# Fitting a helical minibinder to a Nocardia potassium transporter

How can a helix grip a surface of small side chains, exposed backbone and scattered charges? This site on a Nocardia potassium transporter, possibly one domain of the protein, poses that problem to a 70-residue minibinder.

Target sequence: MDLTLKTETFGQDDQSWLASAEGTDRARTITLDLSTFAGADYTDGYLKSGWTLRKLGSGKYGKRSDGDTEAIAGHLLTAVRVPTGATKVAGALLWHGAVYAAKVPNPPNAAGQATAKAVSYF

Starting binder: SSRRLRFLLNVIREALEFYEEGELTEEYVVDQIIDLMRAFRLMGAVEEVLEVLRNYPSIRRKFKRRMGLN

The predicted pose of the binder on its target:
């Protein structure tokens, strides 16, 4: 019996960075700005779920690094296939919920975690 | 759940807007639809997806082929 299907890896994506299911039913559709990511950020042509995101002045969402001044807007809820030649792509934002900070692709430091208004870090 | 279904359909509509702008290919949109259906465990939401695709016959046909439909 394959019990891994019951732990809910959501298709091709490992969501072990989620500390609870809270907020996963309330995700927002967002536009990802692909210029904020580099080729080293991709895994087999995907952006893995869990990426710490910031809201940009354009209204799109991008990779957040610990040196960025923008608050954590949330985390990429589902992995996104990286389109060839595109500058943007649709994605899902977890804006409210519970997250294992060390398990996301770009773990935020304590100062970054304190900027998140609706995410609890463990 | 119905929230996950509404969310899925909203992301598909956004992907179609990007396709109309020339940002995404038909193949990418079909891939992303299926990726999201799997991620949200909504593989049974075929009729709802086909309705969103009603005005995109080429994408709709490719999606049906990928889902094993006529």
């Amino acid at each position: 019996m394959d019990l891994t299907l019951k732990t809910e890896t959501f298709g091709q994506d490992d969501q072990s960075w989620l500390a609870s299911a809270e907020g996963t039913d309330r995700a927002r559709t967002i536009t990802l700005d692909l210029s904020t990511f580099a080729g080293a950020d991709y895994t087999d042509g995907y952006l893995k779920s869990g990426w710490t995101l910031r809201k940009l002045g354009s209204g799109k969402y991008g990779k957040r690094s610990d040196g960025d001044t923008e608050a954590i807007a949330g985390h990429l809820l589902t992995a996104v296939r990286v389109p060839t030649g595109a500058t943007k792509v649709a994605g899902a934002l977890l804006w409210h919920g519970a997250v294992y900070a060390a398990k996301v692709p770009n773990p935020p430091n304590a100062a970054g975690q304190a900027t998140a208004k609706a995410v609890s870090y463990f | 759940s119905s929230r996950r279904l509404r969310f899925l359909l909203n992301v598909i509509r956004e992907a179609l807007e990007f396709y109309e702008e020339g940002e995404l290919t038909e193949e990418y949109v079909v891939d992303q639809i299926i990726d999201l259906m799997r991620a949200f465990r909504l593989m049974g939401a075929v009729e709802e997806v086909l309705e969103v695709l009603r005005n995109y016959p080429s994408i709709r046909r490719k999606f049906k082929r990928r889902m094993g439909l006529n």

Every structure and binding outcome here is computed, and none has been measured. Each variant is made from, and compared with, the template, meaning the best design so far.

## R3F + D31N

Q: What happens when the binder gives up charges in both contacting helices?

A: Predicted binding is about the same, so the template stays. In helix 1, F3 lies along target T24 through A27, whereas R3 pairs with target D25 but sits near the like-charged R26. In helix 2, N31 touches target R81 without D31's salt bridge. New packing may offset the lost pairings.

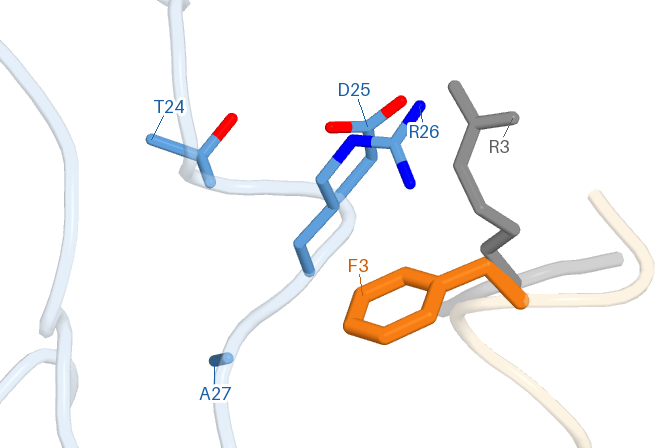
R3F beside target T24 through A27, with the old side chain gray, the new one orange and target residues blue. The close-ups each come from a single predicted structure, whose polar contacts are dashed; the description keeps to bonds found in a majority of the models.

## N10S + N55D

Q: How does a shorter polar residue in helix 1 fare alongside an acidic loop mutation?

A: The modelled interface improves, and both mutations enter the template. Binder N10 only grazes target T29, while S10 hydrogen-bonds to it. Position 55 has no lasting target contact either way, so serine's hydroxyl is the likelier cause, though it is not tested alone.

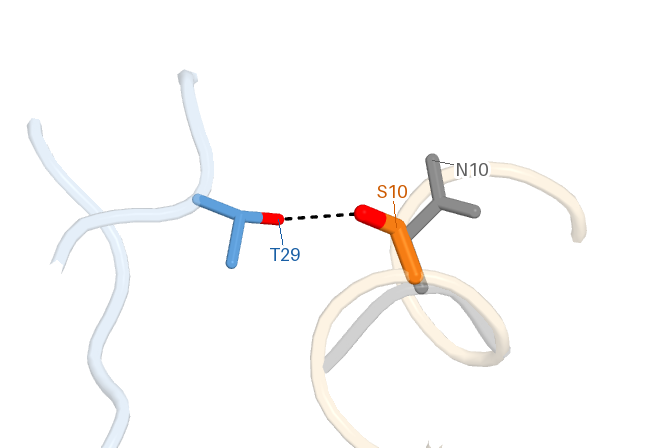
N10S beside target T29.

## R3F + F18L + E23V

Q: What comes of placing three new hydrophobic side chains in helix 1 and the following loop?

A: This variant is predicted to bind better and becomes the template. Binder F3 merely brushes target D25, giving up both the salt bridge and the likely repulsion from R26. L18 keeps target K88 and V89 but loses T31 and A90. V23 rests against K88 without glutamate's hydrogen bonds to target T87. These mostly reduced contacts do not explain the gain.

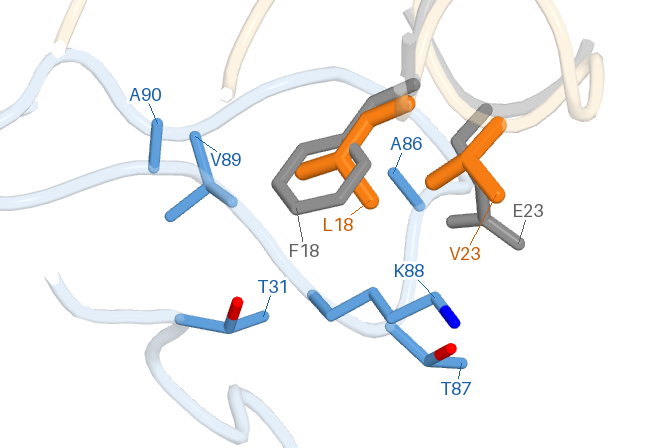
F18L + E23V near target T31 and A86 through A90.

## F7L

Q: What does trading a ring for leucine do in helix 1?

A: The modelled interface improves, and L7 is carried forward. Leucine retains target A27 and R28 while releasing T29 and A92. Meanwhile binder F3 reaches target A27, and binder V11 gains packing on A90 and a backbone hydrogen bond to T29. The smaller side chain plausibly lets the helix settle against the target's strands.

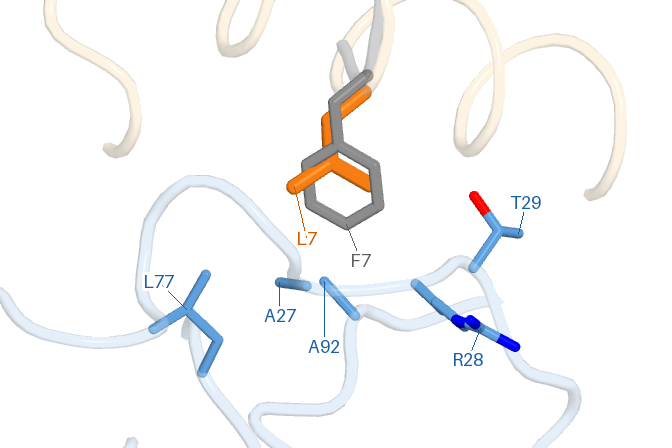
F7L among target A27, R28, T29, L77 and A92.

## V11L + R38Q + D55N

Q: How does enlarging position 11 while neutralizing two charges turn out?

A: The prediction hardly moves, and the template stands. Binder L11 adds target A92 to valine's packing on T29, A90 and G91, but loses the backbone hydrogen bond. Q38, in helix 2, gives up arginine's contact with target F10, and N55 remains out of steady contact. Gains and losses may cancel.

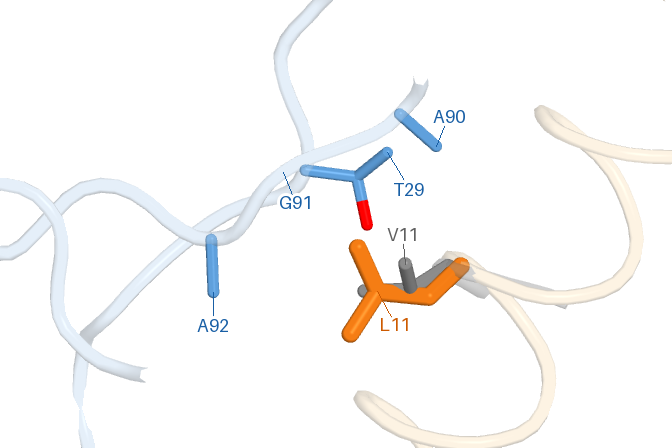
V11L near target T29, A90, G91 and A92.

## F3Y + E21Q

Q: What follows from adding a hydroxyl and removing a charge at opposite ends of helix 1?

A: Predicted binding holds level, so neither mutation is kept. Binder Y3 exchanges packing on target A27 for a hydrogen bond to its backbone. Q21 hydrogen-bonds to target K88 in place of a salt bridge. Both keep their partners through different chemistry.

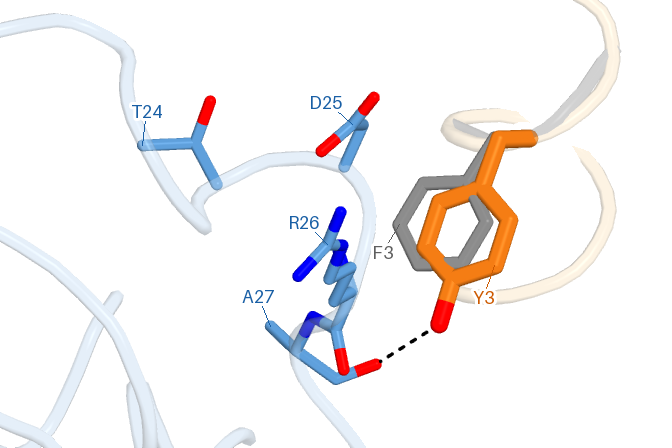
F3Y beside target T24 through A27.

## V11L + L24Y + R38K

Q: How do two larger side chains and an arginine-to-lysine swap fare?

A: The modelled interface deteriorates sharply, and the template stays. Binder L11 loses target A90 and the backbone bond to T29, while K38 still touches target F10. In the loop, Y24 extends beyond target P83 to V89 and hydrogen-bonds to the A90 backbone. Binder Y28 and Q32 lose those very contacts. Since V11L is tolerated earlier, tyrosine displacing its neighbours is the leading suspicion.

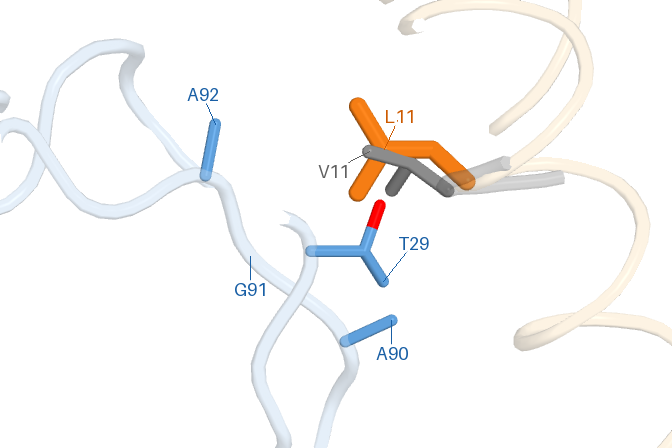
V11L with target T29, A90, G91 and A92.

## E14M + A15F

Q: What happens with two adjacent hydrophobic mutations in the middle of helix 1?

A: The variant is predicted to bind worse and is dropped. Binder M14 keeps target T29 and A90 but loses glutamate's hydrogen bond to T31. F15 presses on V89 and A90, where alanine hardly reaches A90. Binder Q32 gains target R81, but binder V23 loses K88, Y28 loses V89, and V11 loses its backbone bond. The ring may crowd the interface, though it is not tested separately.

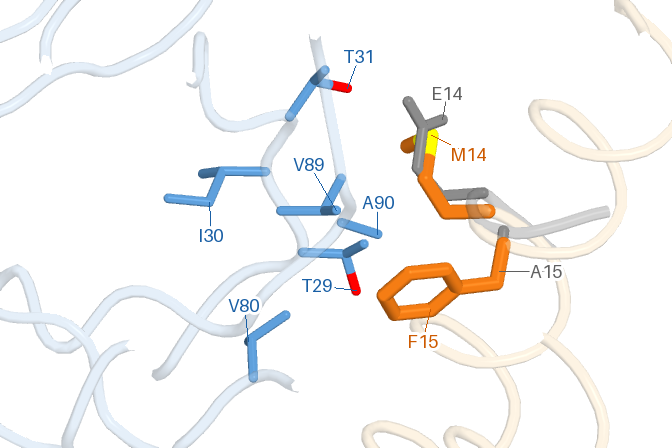
E14M + A15F near target T29, T31, V89 and A90.

## D31E

Q: What does a longer acid do in helix 2?

A: The modelled interface is essentially unchanged, and D31 stays. Binder E31 adds a salt bridge to the existing packing on target R81. That arginine already pairs with binder D35, which may leave little for another acid to contribute.

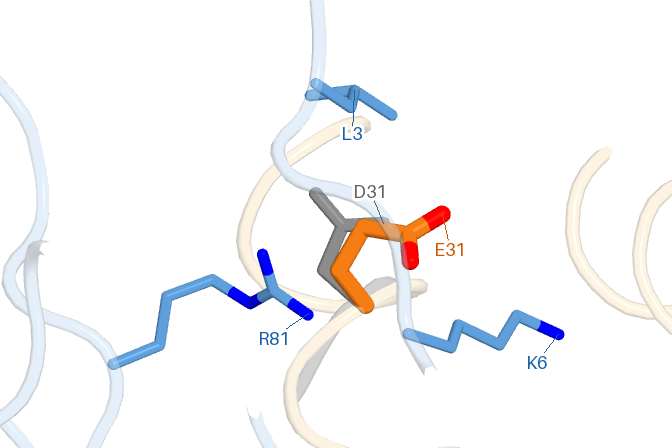
D31E near target R81, L3 and K6.

## L7A + S10Y + Y28R

Q: What results from resizing two helix 1 residues and putting arginine in helix 2?

A: Predicted binding is far worse, and the template is retained. No reliable bound arrangement emerges, so the new contacts are unknown. The mutations remove the leucine on target A27 and R28, the serine bonded to T29, and the tyrosine spanning R81, P83 and V89. Arginine might also repel target R81, but no single mutation can be blamed.

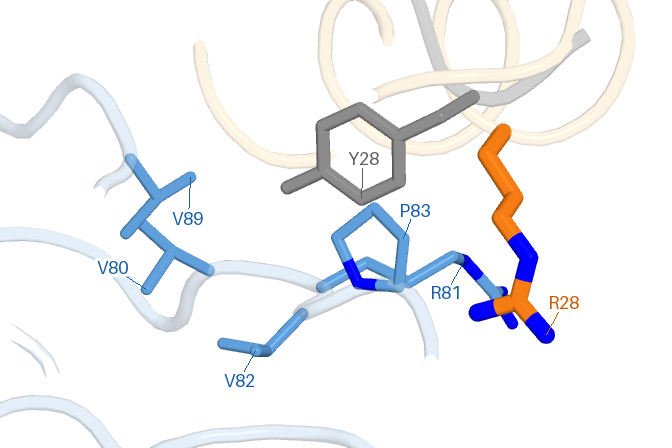
Y28R near target R81, P83 and V89.

## E14L + F40Y

Q: How does removing a polar group from helix 1 and adding one to helix 2 play out?

A: The prediction is much the same, leaving the template in place. Binder L14 packs against target T31 instead of hydrogen-bonding, and Y40 adds a hydrogen bond to target T78. Smaller shifts go both ways, including loss of binder V11's backbone bond. Threonine offers both a methyl and a hydroxyl, which may explain its tolerance of either kind of partner.

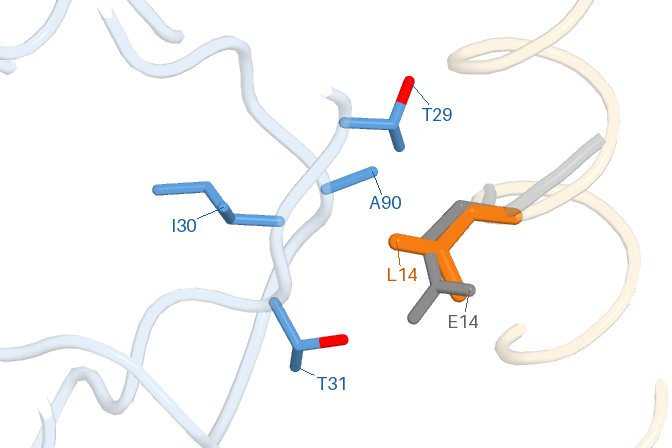
E14L beside target T29, I30, T31 and A90.

## S10K + E21Q + D35N

Q: What happens when the binder gains a lysine and loses two acids?

A: The modelled interface deteriorates, so the variant is discarded. Binder K10 only skims target T29, losing serine's hydrogen bond. N35 forfeits the salt bridge to target R81 and the hydrogen bond to Y46, although binder D31 now pairs with R81. Q21 again hydrogen-bonds to target K88. Its earlier tolerance points toward position 10, position 35 or both.

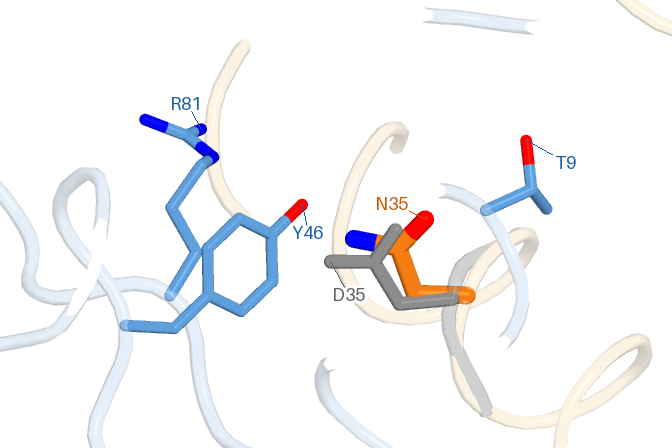
D35N near target T9, Y46 and R81.

## E14R + L18F

Q: How does a charge reversal combine with restoring a ring in helix 1?

A: Predicted binding is comparable, and the template stays. Binder R14 preserves the packing on target T29 and A90 and the hydrogen bond to T31. F18 regains T31 and A90 without evident benefit. The sign of the charge at position 14 seems unimportant against these neutral partners.

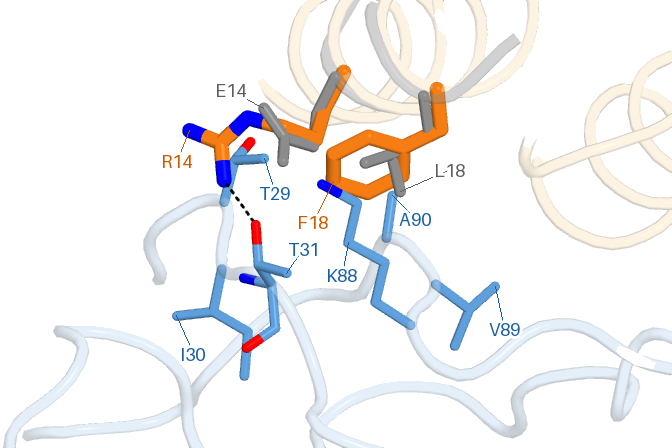
E14R + L18F near target T29 through T31 and K88 through A90.

## E14L + E21S

Q: What comes of replacing two glutamates in helix 1?

A: The modelled interface is about level, and neither mutation is adopted. Binder L14 again packs on target T29, T31 and A90, and binder V11 loses its backbone bond. The short S21 makes no lasting contact, suggesting that the salt bridge to target K88 is dispensable.

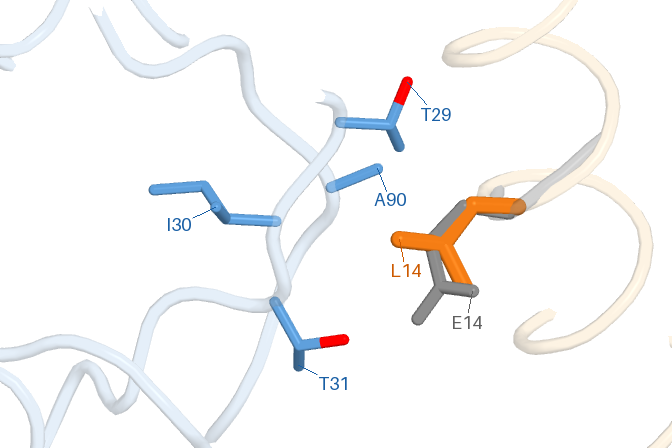
E14L with target T29, I30, T31 and A90.

## F3R + F40V

Q: What happens when two of the binder's phenylalanines are replaced?

A: There is little predicted difference, so the template stays. Binder R3 recovers its salt bridge to target D25 and its unfavorable proximity to R26. V40 scarcely reaches target T78, while binder L7 gains target A92. Neither ring appears essential.

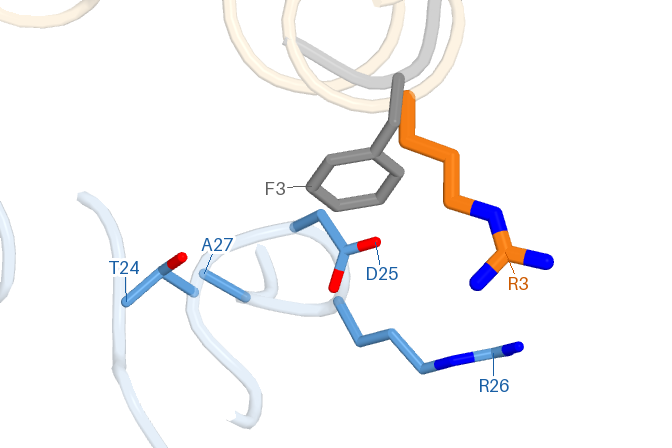
F3R beside target T24 through A27.

## L7Y + L18M + Y28M

Q: How does a tyrosine at position 7 fare with methionines in both helices?

A: This variant is predicted to bind much worse and is set aside. The model finds no trustworthy placement. Binder Y7 restores bulk where leucine outperforms phenylalanine, and M28 removes the ring and hydroxyl that may anchor helix 2 near target R81. M18 alters the side chain facing target K88 and V89. Their separate effects are unknown.

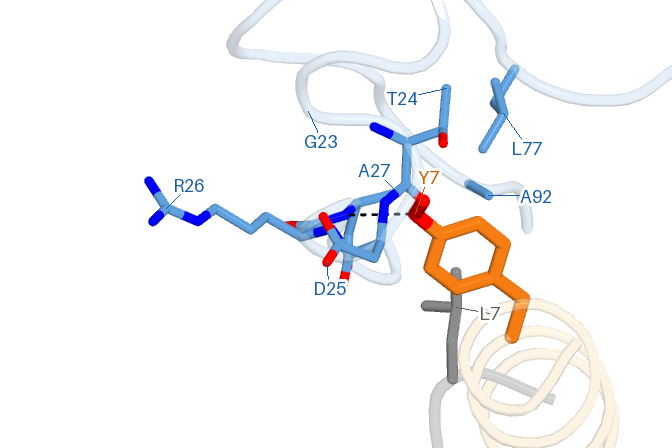
L7Y near target G23 through A27, L77 and A92.

## L7W

Q: What does the largest aromatic side chain do at position 7?

A: The modelled interface deteriorates, and L7 stays. Tryptophan adds target T24 and D25 to leucine's A27 and R28. However, binder F3 loses target R26 and A27, and binder V11 loses its backbone bond to T29. As with phenylalanine, bulk here seems to cost the neighbours their contacts.

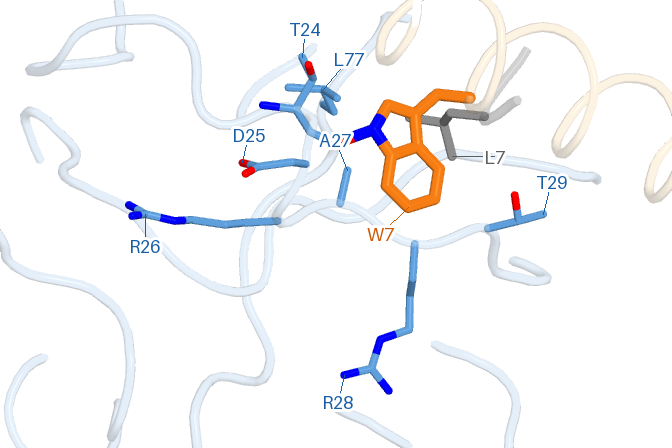
L7W among target T24 through T29 and L77.

## What this target wants from a binder

The best design carries R3F + F7L + N10S + F18L + E23V + N55D. It is predicted to bind far better than the start, with a confidently modelled interface.

Final binder: SSFRLRLLLSVIREALELYEEGVLTEEYVVDQIIDLMRAFRLMGAVEEVLEVLRDYPSIRRKFKRRMGLN

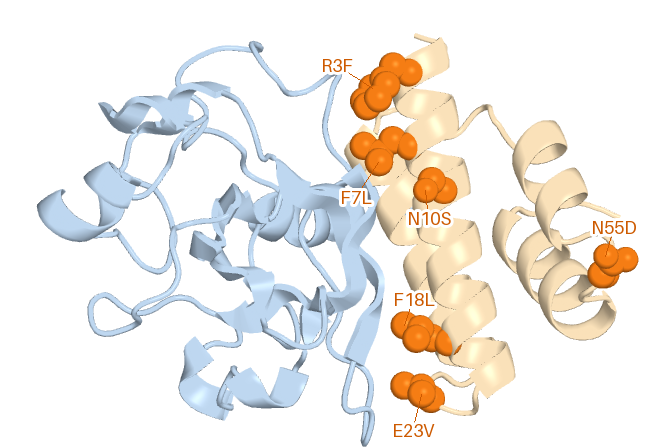
The final complex, with the target pale blue, the binder pale orange and side chains that differ from the start as orange spheres.

The predictions favor a close fit along helix 1. The clearest preference is binder L7 against target A27 and R28, where leucine beats both phenylalanine and tryptophan. A small hydrogen-bonding residue at binder position 10 appears to suit target T29, with valine or leucine at 11 and alanine at 15.

In the loop and helix 2, the predictions favor keeping binder V23 against target K88, L24 on P83, Y28 across R81, P83 and V89, Q32 bonded to the A90 backbone, and acidic D35 between R81 and Y46. This support is less direct, coming from combined mutations and modelled contacts.

Binder positions 3, 14, 18, 21, 31 and 40 accept some variety. The predictions argue against large rings at 7, and probably at 15 and 24, where the extra contacts coincide with losses for neighbouring residues.